# Mutating a nanobody against a LIM zinc-binding domain-containing protein

The target is a LIM zinc-binding domain-containing protein from Orbiculariae.

Target sequence: MENQYRKKSVSQYCWDCGETIRDKYLLYALDRYWHTECLKCSVCRVMLADAGTSCYTKSGLILCREDYLRLFGREGECQACHETIPATEMVMKIQGLAYHLRCFICSRCHGALSLGDKYQLWEGRLLCDRECLRLFRKSMGAPPNRRAPKAPRMAASTAKT

Starting nanobody, numbered sequentially: QVQLVESGGGLVQPGGSLRLSCAASGFTSDIKAMAWFRQAPGKEREGVSWLLNLVDTTTYVDSVKDRFTISRHNANNTVYLQMNMLKPEDTAIYYCAANKFYIVSRSARRYDYWGQGTQVTVSS

A model of the two together, with the target as the first chain:
Amino acid sequence: MENQYRKKSVSQYCWDCGETIRDKYLLYALDRYWHTECLKCSVCRVMLADAGTSCYTKSGLILCREDYLRLFGREGECQACHETIPATEMVMKIQGLAYHLRCFICSRCHGALSLGDKYQLWEGRLLCDRECLRLFRKSMGAPPNRRAPKAPRMAASTAKT
Amino acid sequence: QVQLVESGGGLVQPGGSLRLSCAASGFTSDIKAMAWFRQAPGKEREGVSWLLNLVDTTTYVDSVKDRFTISRHNANNTVYLQMNMLKPEDTAIYYCAANKFYIVSRSARRYDYWGQGTQVTVSS
Repeated sequence: MENQYRKKSVSQYCWDCGETIRDKYLLYALDRYWHTECLKCSVCRVMLADAGTSCYTKSGLILCREDYLRLFGREGECQACHETIPATEMVMKIQGLAYHLRCFICSRCHGALSLGDKYQLWEGRLLCDRECLRLFRKSMGAPPNRRAPKAPRMAASTAKT
Repeated sequence: QVQLVESGGGLVQPGGSLRLSCAASGFTSDIKAMAWFRQAPGKEREGVSWLLNLVDTTTYVDSVKDRFTISRHNANNTVYLQMNMLKPEDTAIYYCAANKFYIVSRSARRYDYWGQGTQVTVSS
């Protein structure tokens, strides 16, 4: 639900400072009234009136667009299955990409991947070796890669978000 | 049914340090935000520092920024206020407060649960 300016019909108290709002305009968010300078992002504390005329609410938080997208947007998405990963679930992170623990498998052969194993990464997809990468790319119509990059060691870690 | 108990207050010389503790008990799952307020003699109760549990955002009033640190220990439901470089103007009764919303507020009226307070005195 986006924030909206409202004309004042009765005296209202700002939820943040507790003082009567005497300004011509006020903000309404989470069923409460706010001075335009008092409604701030729960995470970064930027004034939401300065960030635009709207704010985002989710899970009882009041958020700017940037923090809303970071916490609940596509950055919390599994790169293998493209489903959202709940904030309470452990994830596998590889090169800044997040995966469900259950999705930490080879995209071609579906073999399990373990920490410390070598892997191939192609457009967010995990592959266990160069042959699986070649076959997977061929099945997707990608051109042959004559100079395959070195396989990095797996330096994944579990994390929340 | 939440109870908050502050401790760690006392007498300290200017430039000294104190660490306040606020232990929570009862239905602590109801606590979504915690704050420290203080009340100096003859003044209104004012907010000092705030902590949002879900995202661990911390906020400070300008007069204590870089001197005070709010933190939380989840294992024992305790919030701390580390107060460094204390000044005579920090003399006050310090109160721990909590509410049921993931929204912090500078207004004391927005907090559902309060401790009894602990005295901090900064003098020569």

All structures and binding changes here are a computational model's predictions, not observations.

## 1. Thr57→Val

Problem: How does Thr57→Val in CDR2 affect the starting nanobody, the first template?

Solution: The mutant is less likely to bind, by the model. Thr57 touches target Ser42, Val43 and Arg45 and hydrogen-bonds to the Ser42 backbone. Valine has a similar shape but no hydroxyl, which may explain the loss, though its placement is uncertain.

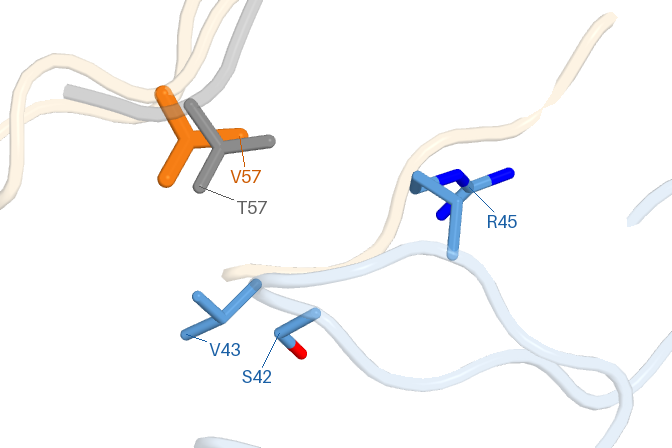
Thr57→Val overlaid on the template's pose, with the old side chain gray, the new one orange, and target Ser42, Val43 and Arg45 blue. These views use one predicted model apiece and draw its polar contacts as dashes; the text goes by what most predictions agree on, which may be fewer bonds.

## 2. Val55→Leu

Problem: What does Val55→Leu do in CDR2?

Solution: It is inferior by the score, so valine stays. Val55 rests against target Val43 and Leu61. Leucine is also hydrophobic but longer, and may fit less well; the model cannot place it reliably.

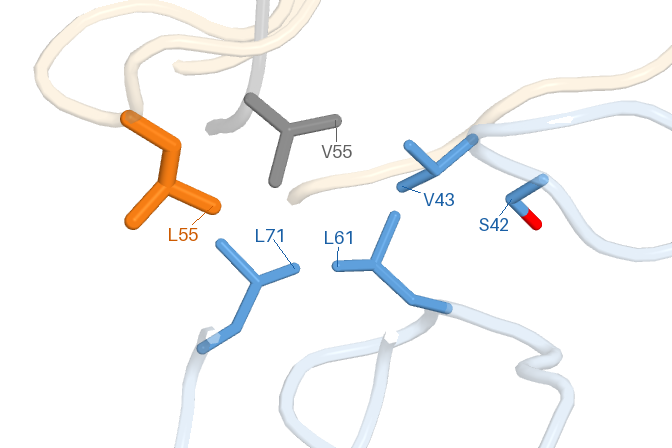
Val55→Leu beside target Ser42, Val43, Leu61 and Leu71.

## 3. Val55→Phe

Problem: How does Val55→Phe fare at the same position?

Solution: Binding is less likely, by the model, and the ring's contacts are unresolved. Both larger hydrophobic residues lose to valine, suggesting limited room near target Val43 and Leu61.

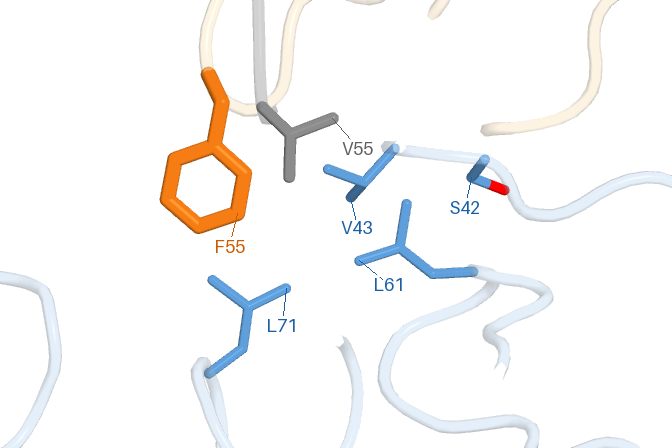
Val55→Phe overlaid on the template's pose, near target Val43, Leu61 and Leu71.

## 4. Leu54→Trp

Problem: What follows from Leu54→Trp in CDR2?

Solution: By the score, this mutant is inferior and is dropped. Leu54 makes a hydrophobic contact with target Leu61. Tryptophan may be too bulky there, but no dependable structure confirms this.

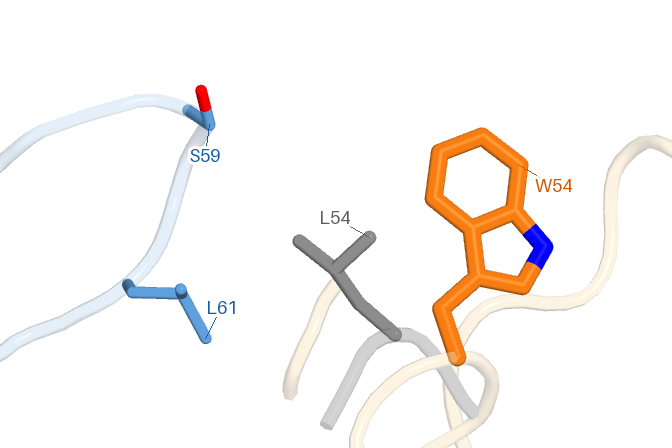
Leu54→Trp overlaid on the template's pose, near target Ser59 and Leu61.

## 5. Val55→Leu, Thr58→Pro, Ser107→Phe

Problem: What happens when Val55→Leu and Thr58→Pro in CDR2 join Ser107→Phe in CDR3?

Solution: The model finds the combination less likely to bind, and the template stands. Thr58 has no consistent target contact, while Ser107 pairs backbone to backbone with target Asp16. The mutant's arrangement is uncertain. Val55→Leu is unfavorable alone, so the other mutations' effects are unknown.

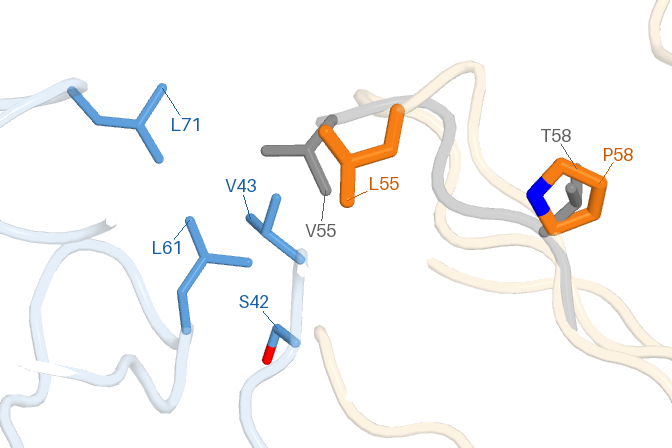
Val55→Leu and Thr58→Pro overlaid on the template's pose, near target Val43 and Leu61.

## 6. Ser105→Arg

Problem: How does Ser105→Arg in CDR3 compare with the template?

Solution: It is inferior by the score. Ser105 hydrogen-bonds to the backbones of target Trp15 and Asp16. Arginine could in principle pair with that aspartate, but finds no clear position; a long, charged chain may suit this site poorly.

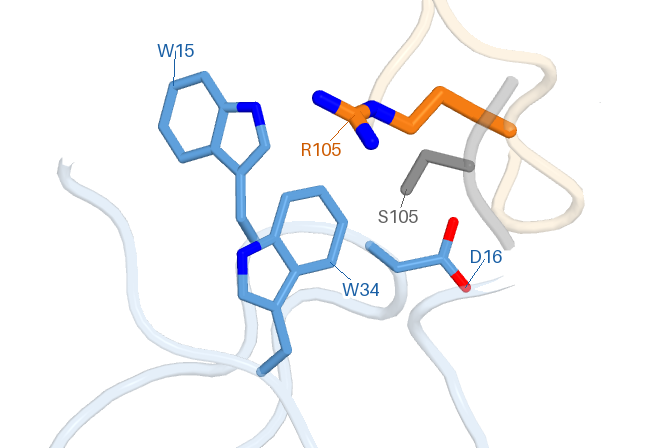
Ser105→Arg beside target Trp15, Asp16 and Trp34.

## 7. Ala33→Thr, Val104→Pro, Ser105→Leu

Problem: What results from Ala33→Thr in CDR1 with Val104→Pro and Ser105→Leu in CDR3?

Solution: This mutant is more likely to bind, by the model, and becomes the template. Leu105 trades serine's hydrogen bonds for packing against target Trp15, Asp16 and Trp34. Pro104 keeps valine's contact with target Arg45, adds Ser42 and may stiffen the loop. Position 33 makes no steady contact before or after.

Elsewhere, Tyr102's backbone now bonds to target Ser42, Ile103 reaches target Ile62, Val55 exchanges target Val43 for Leu71, and Thr57 releases target Ser42. Burying leucine against tryptophans plausibly helps, but no single mutation can be credited.

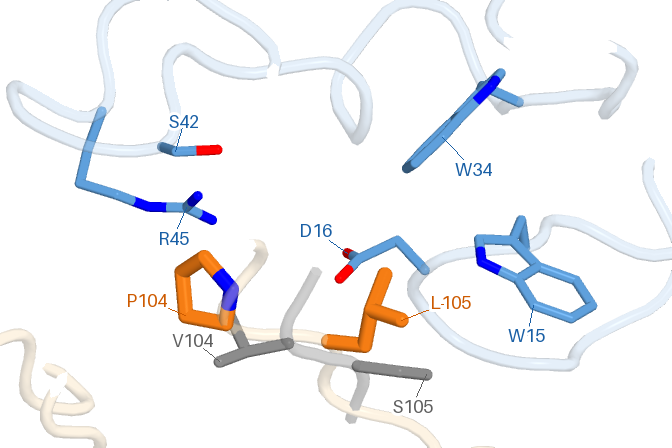
Ser105→Leu and Val104→Pro with target Trp15, Asp16, Trp34, Ser42 and Arg45.

## 8. Ile103→Tyr

Problem: What does Ile103→Tyr do in CDR3?

Solution: The mutant is superior by the score and is carried forward. Tyrosine preserves isoleucine's packing against target Trp34 and Ile62 and extends to Asp16, Lys40, Ser42 and Arg45. It also hydrogen-bonds to target Arg45 and the Cys38 and Lys40 backbones, while Pro104 loses target Ser42. A ring with a polar tip seems to suit both the hydrophobic and polar parts of this site.

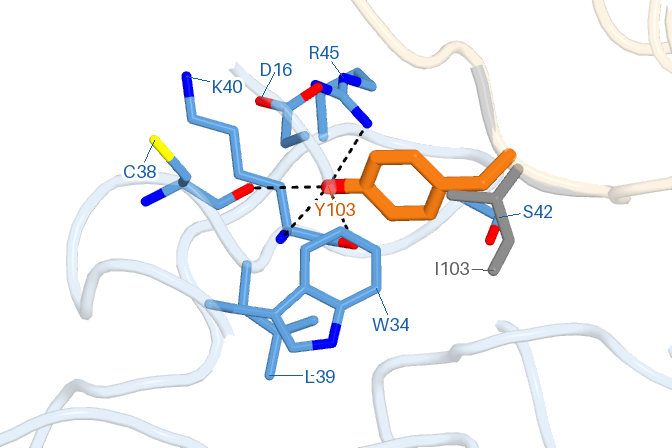
Ile103→Tyr among target Trp34, Cys38, Lys40, Ser42 and Arg45.

## 9. Tyr102→Leu, Leu105→Glu, Arg110→Leu

Problem: How do Tyr102→Leu, Leu105→Glu and Arg110→Leu fare together in CDR3?

Solution: Binding becomes far less likely, by the model, and none is kept. In the template, Tyr102 lies against target Gly60 and Leu61, and Arg110 bonds to the backbones of target Cys14 and Trp15. Leucine cannot replace arginine's bonds, and Glu105 may repel target Asp16. The mutant has no reliable structure, and these possible causes cannot be separated.

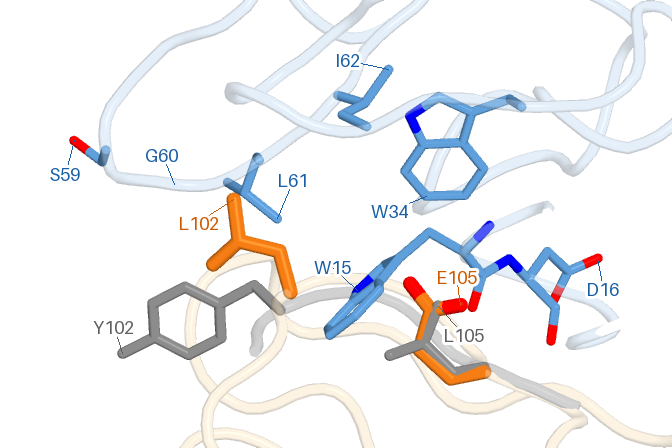
Tyr102→Leu and Leu105→Glu overlaid on the template's pose, near target Trp15, Asp16, Trp34 and Leu61.

## 10. Leu105→Lys

Problem: What is the effect of Leu105→Lys alone?

Solution: The result is far inferior by the score, so leucine remains. Lysine's placement is unresolved. Putting a charge where leucine covers target Trp15 and Trp34 probably costs more than nearby Asp16 repays.

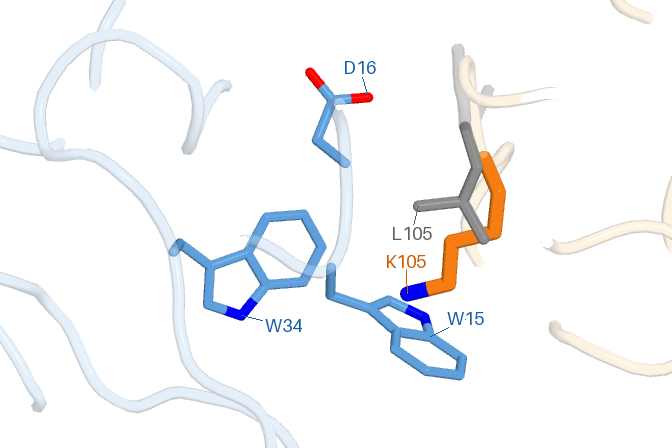
Leu105→Lys overlaid on the template's pose, near target Trp15, Asp16 and Trp34.

## 11. Tyr102→Phe

Problem: What happens with Tyr102→Phe, which removes a hydroxyl?

Solution: The mutant is about as likely to bind, by the model, and the template is unchanged. Phenylalanine retains the backbone hydrogen bond to target Ser42 and the contacts with Gly60 and Leu61, so the hydroxyl appears dispensable.

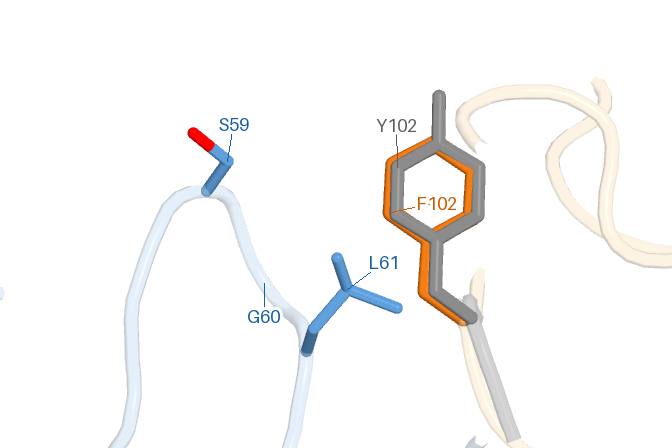
Tyr102→Phe beside target Ser59, Gly60 and Leu61.

## 12. Tyr102→Asn

Problem: How does Tyr102→Asn, which replaces the ring with an amide, compare?

Solution: Superior by the score, it becomes the template. Asn102 keeps tyrosine's contacts and adds a hydrogen bond to the backbone of target Ser59. That bond may explain the gain, even though Tyr103 stops packing against target Asp16 and Arg45.

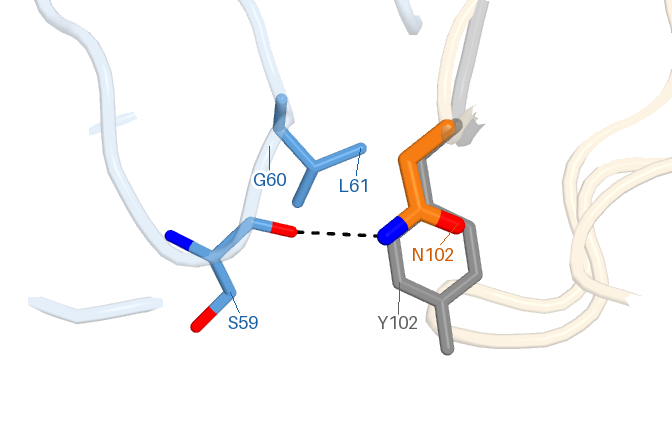
Tyr102→Asn near target Ser59, Gly60 and Leu61, with the old binder overlaid on the new pose.

## 13. Tyr103→Ser, Ser107→Thr, Arg110→Met

Problem: What do Tyr103→Ser, Ser107→Thr and Arg110→Met do together in CDR3?

Solution: They make binding far less likely, by the model, and are discarded. Ser103 gives up tyrosine's whole network for a bond to the target Gly60 backbone. Met110 touches target Trp15 but lacks arginine's hydrogen bonds. Thr107 keeps serine's contacts and adds target Gly18.

Contacts around CDR2 shift, with Leu54 leaving target Leu61, and Leu105 also loses target Trp34. The losses at 103 and 110 are plausible causes, though neither is isolated here.

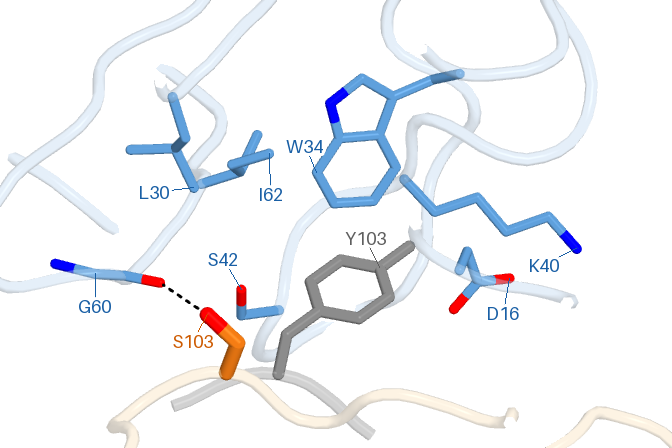
Tyr103→Ser among target Trp34, Lys40, Gly60 and Ile62.

## 14. Leu105→His

Problem: How does Leu105→His fare?

Solution: By the score it is far inferior, and leucine stays. Histidine touches and hydrogen-bonds to target Trp15 but loses leucine's packing against Asp16 and Trp34. Tyr103 regains target Asp16, and Pro104 regains target Ser42. These additions apparently cannot replace hydrophobic coverage of both tryptophans.

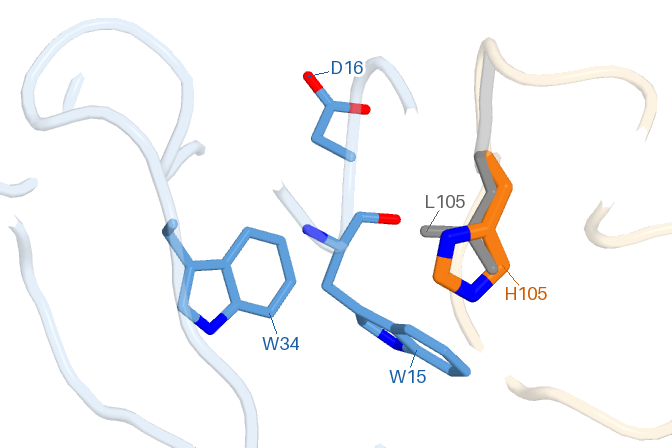
Leu105→His beside target Trp15, Asp16 and Trp34.

## 15. Arg110→Leu

Problem: What does Arg110→Leu do by itself?

Solution: The model rates it less likely to bind, so arginine is retained. Leucine still touches target Trp15, but the bonds to the Cys14 and Trp15 backbones disappear, and Leu105 loses target Trp34. Arginine's hydrogen bonds may therefore also help position the loop.

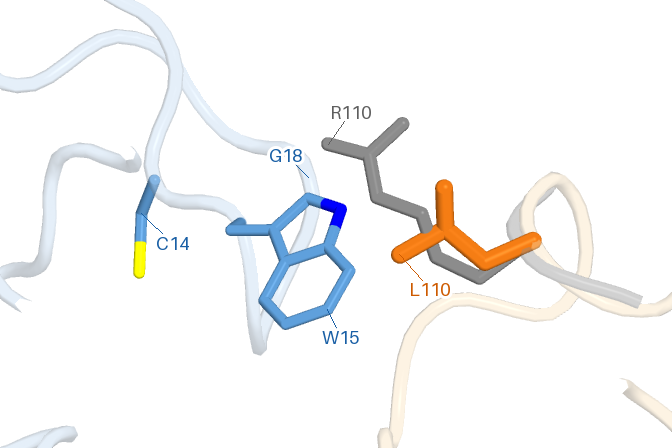
Arg110→Leu beside target Cys14, Trp15 and Gly18.

## The final design

Mutant 12 is the best overall, carrying Ala33→Thr, Tyr102→Asn, Ile103→Tyr, Val104→Pro and Ser105→Leu. It is far superior to the start by the score, and its interface is confidently predicted.

Final sequence: QVQLVESGGGLVQPGGSLRLSCAASGFTSDIKTMAWFRQAPGKEREGVSWLLNLVDTTTYVDSVKDRFTISRHNANNTVYLQMNMLKPEDTAIYYCAANKFNYPLRSARRYDYWGQGTQVTVSS

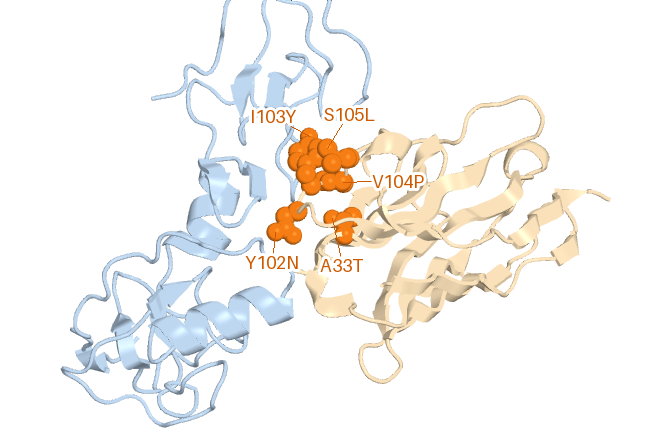
The final complex, with the target pale blue, the binder pale orange and the side chains that differ from the start as orange spheres.

## What this target wants

The predictions favor an interface led by CDR3. Position 103 prefers tyrosine, which packs against target Trp34 and Ile62 while reaching polar partners. Position 105 prefers hydrophobic leucine against target Trp15 and Trp34. Hydrogen-bonding side chains suit the target's exposed backbone: Asn102 for target Ser59, and Arg110 for target Cys14 and Trp15. Arg106, never mutated, forms a salt bridge with target Asp16, and both it and Ser107 pair with that residue's backbone. In CDR2, the modestly sized Leu54 and Val55 cover target Leu61.

The predictions disfavor charged residues or histidine at 105 and leucine at 110. As tested in the starting nanobody, they also disfavor extra bulk at 54 or 55 and removing Thr57's hydroxyl.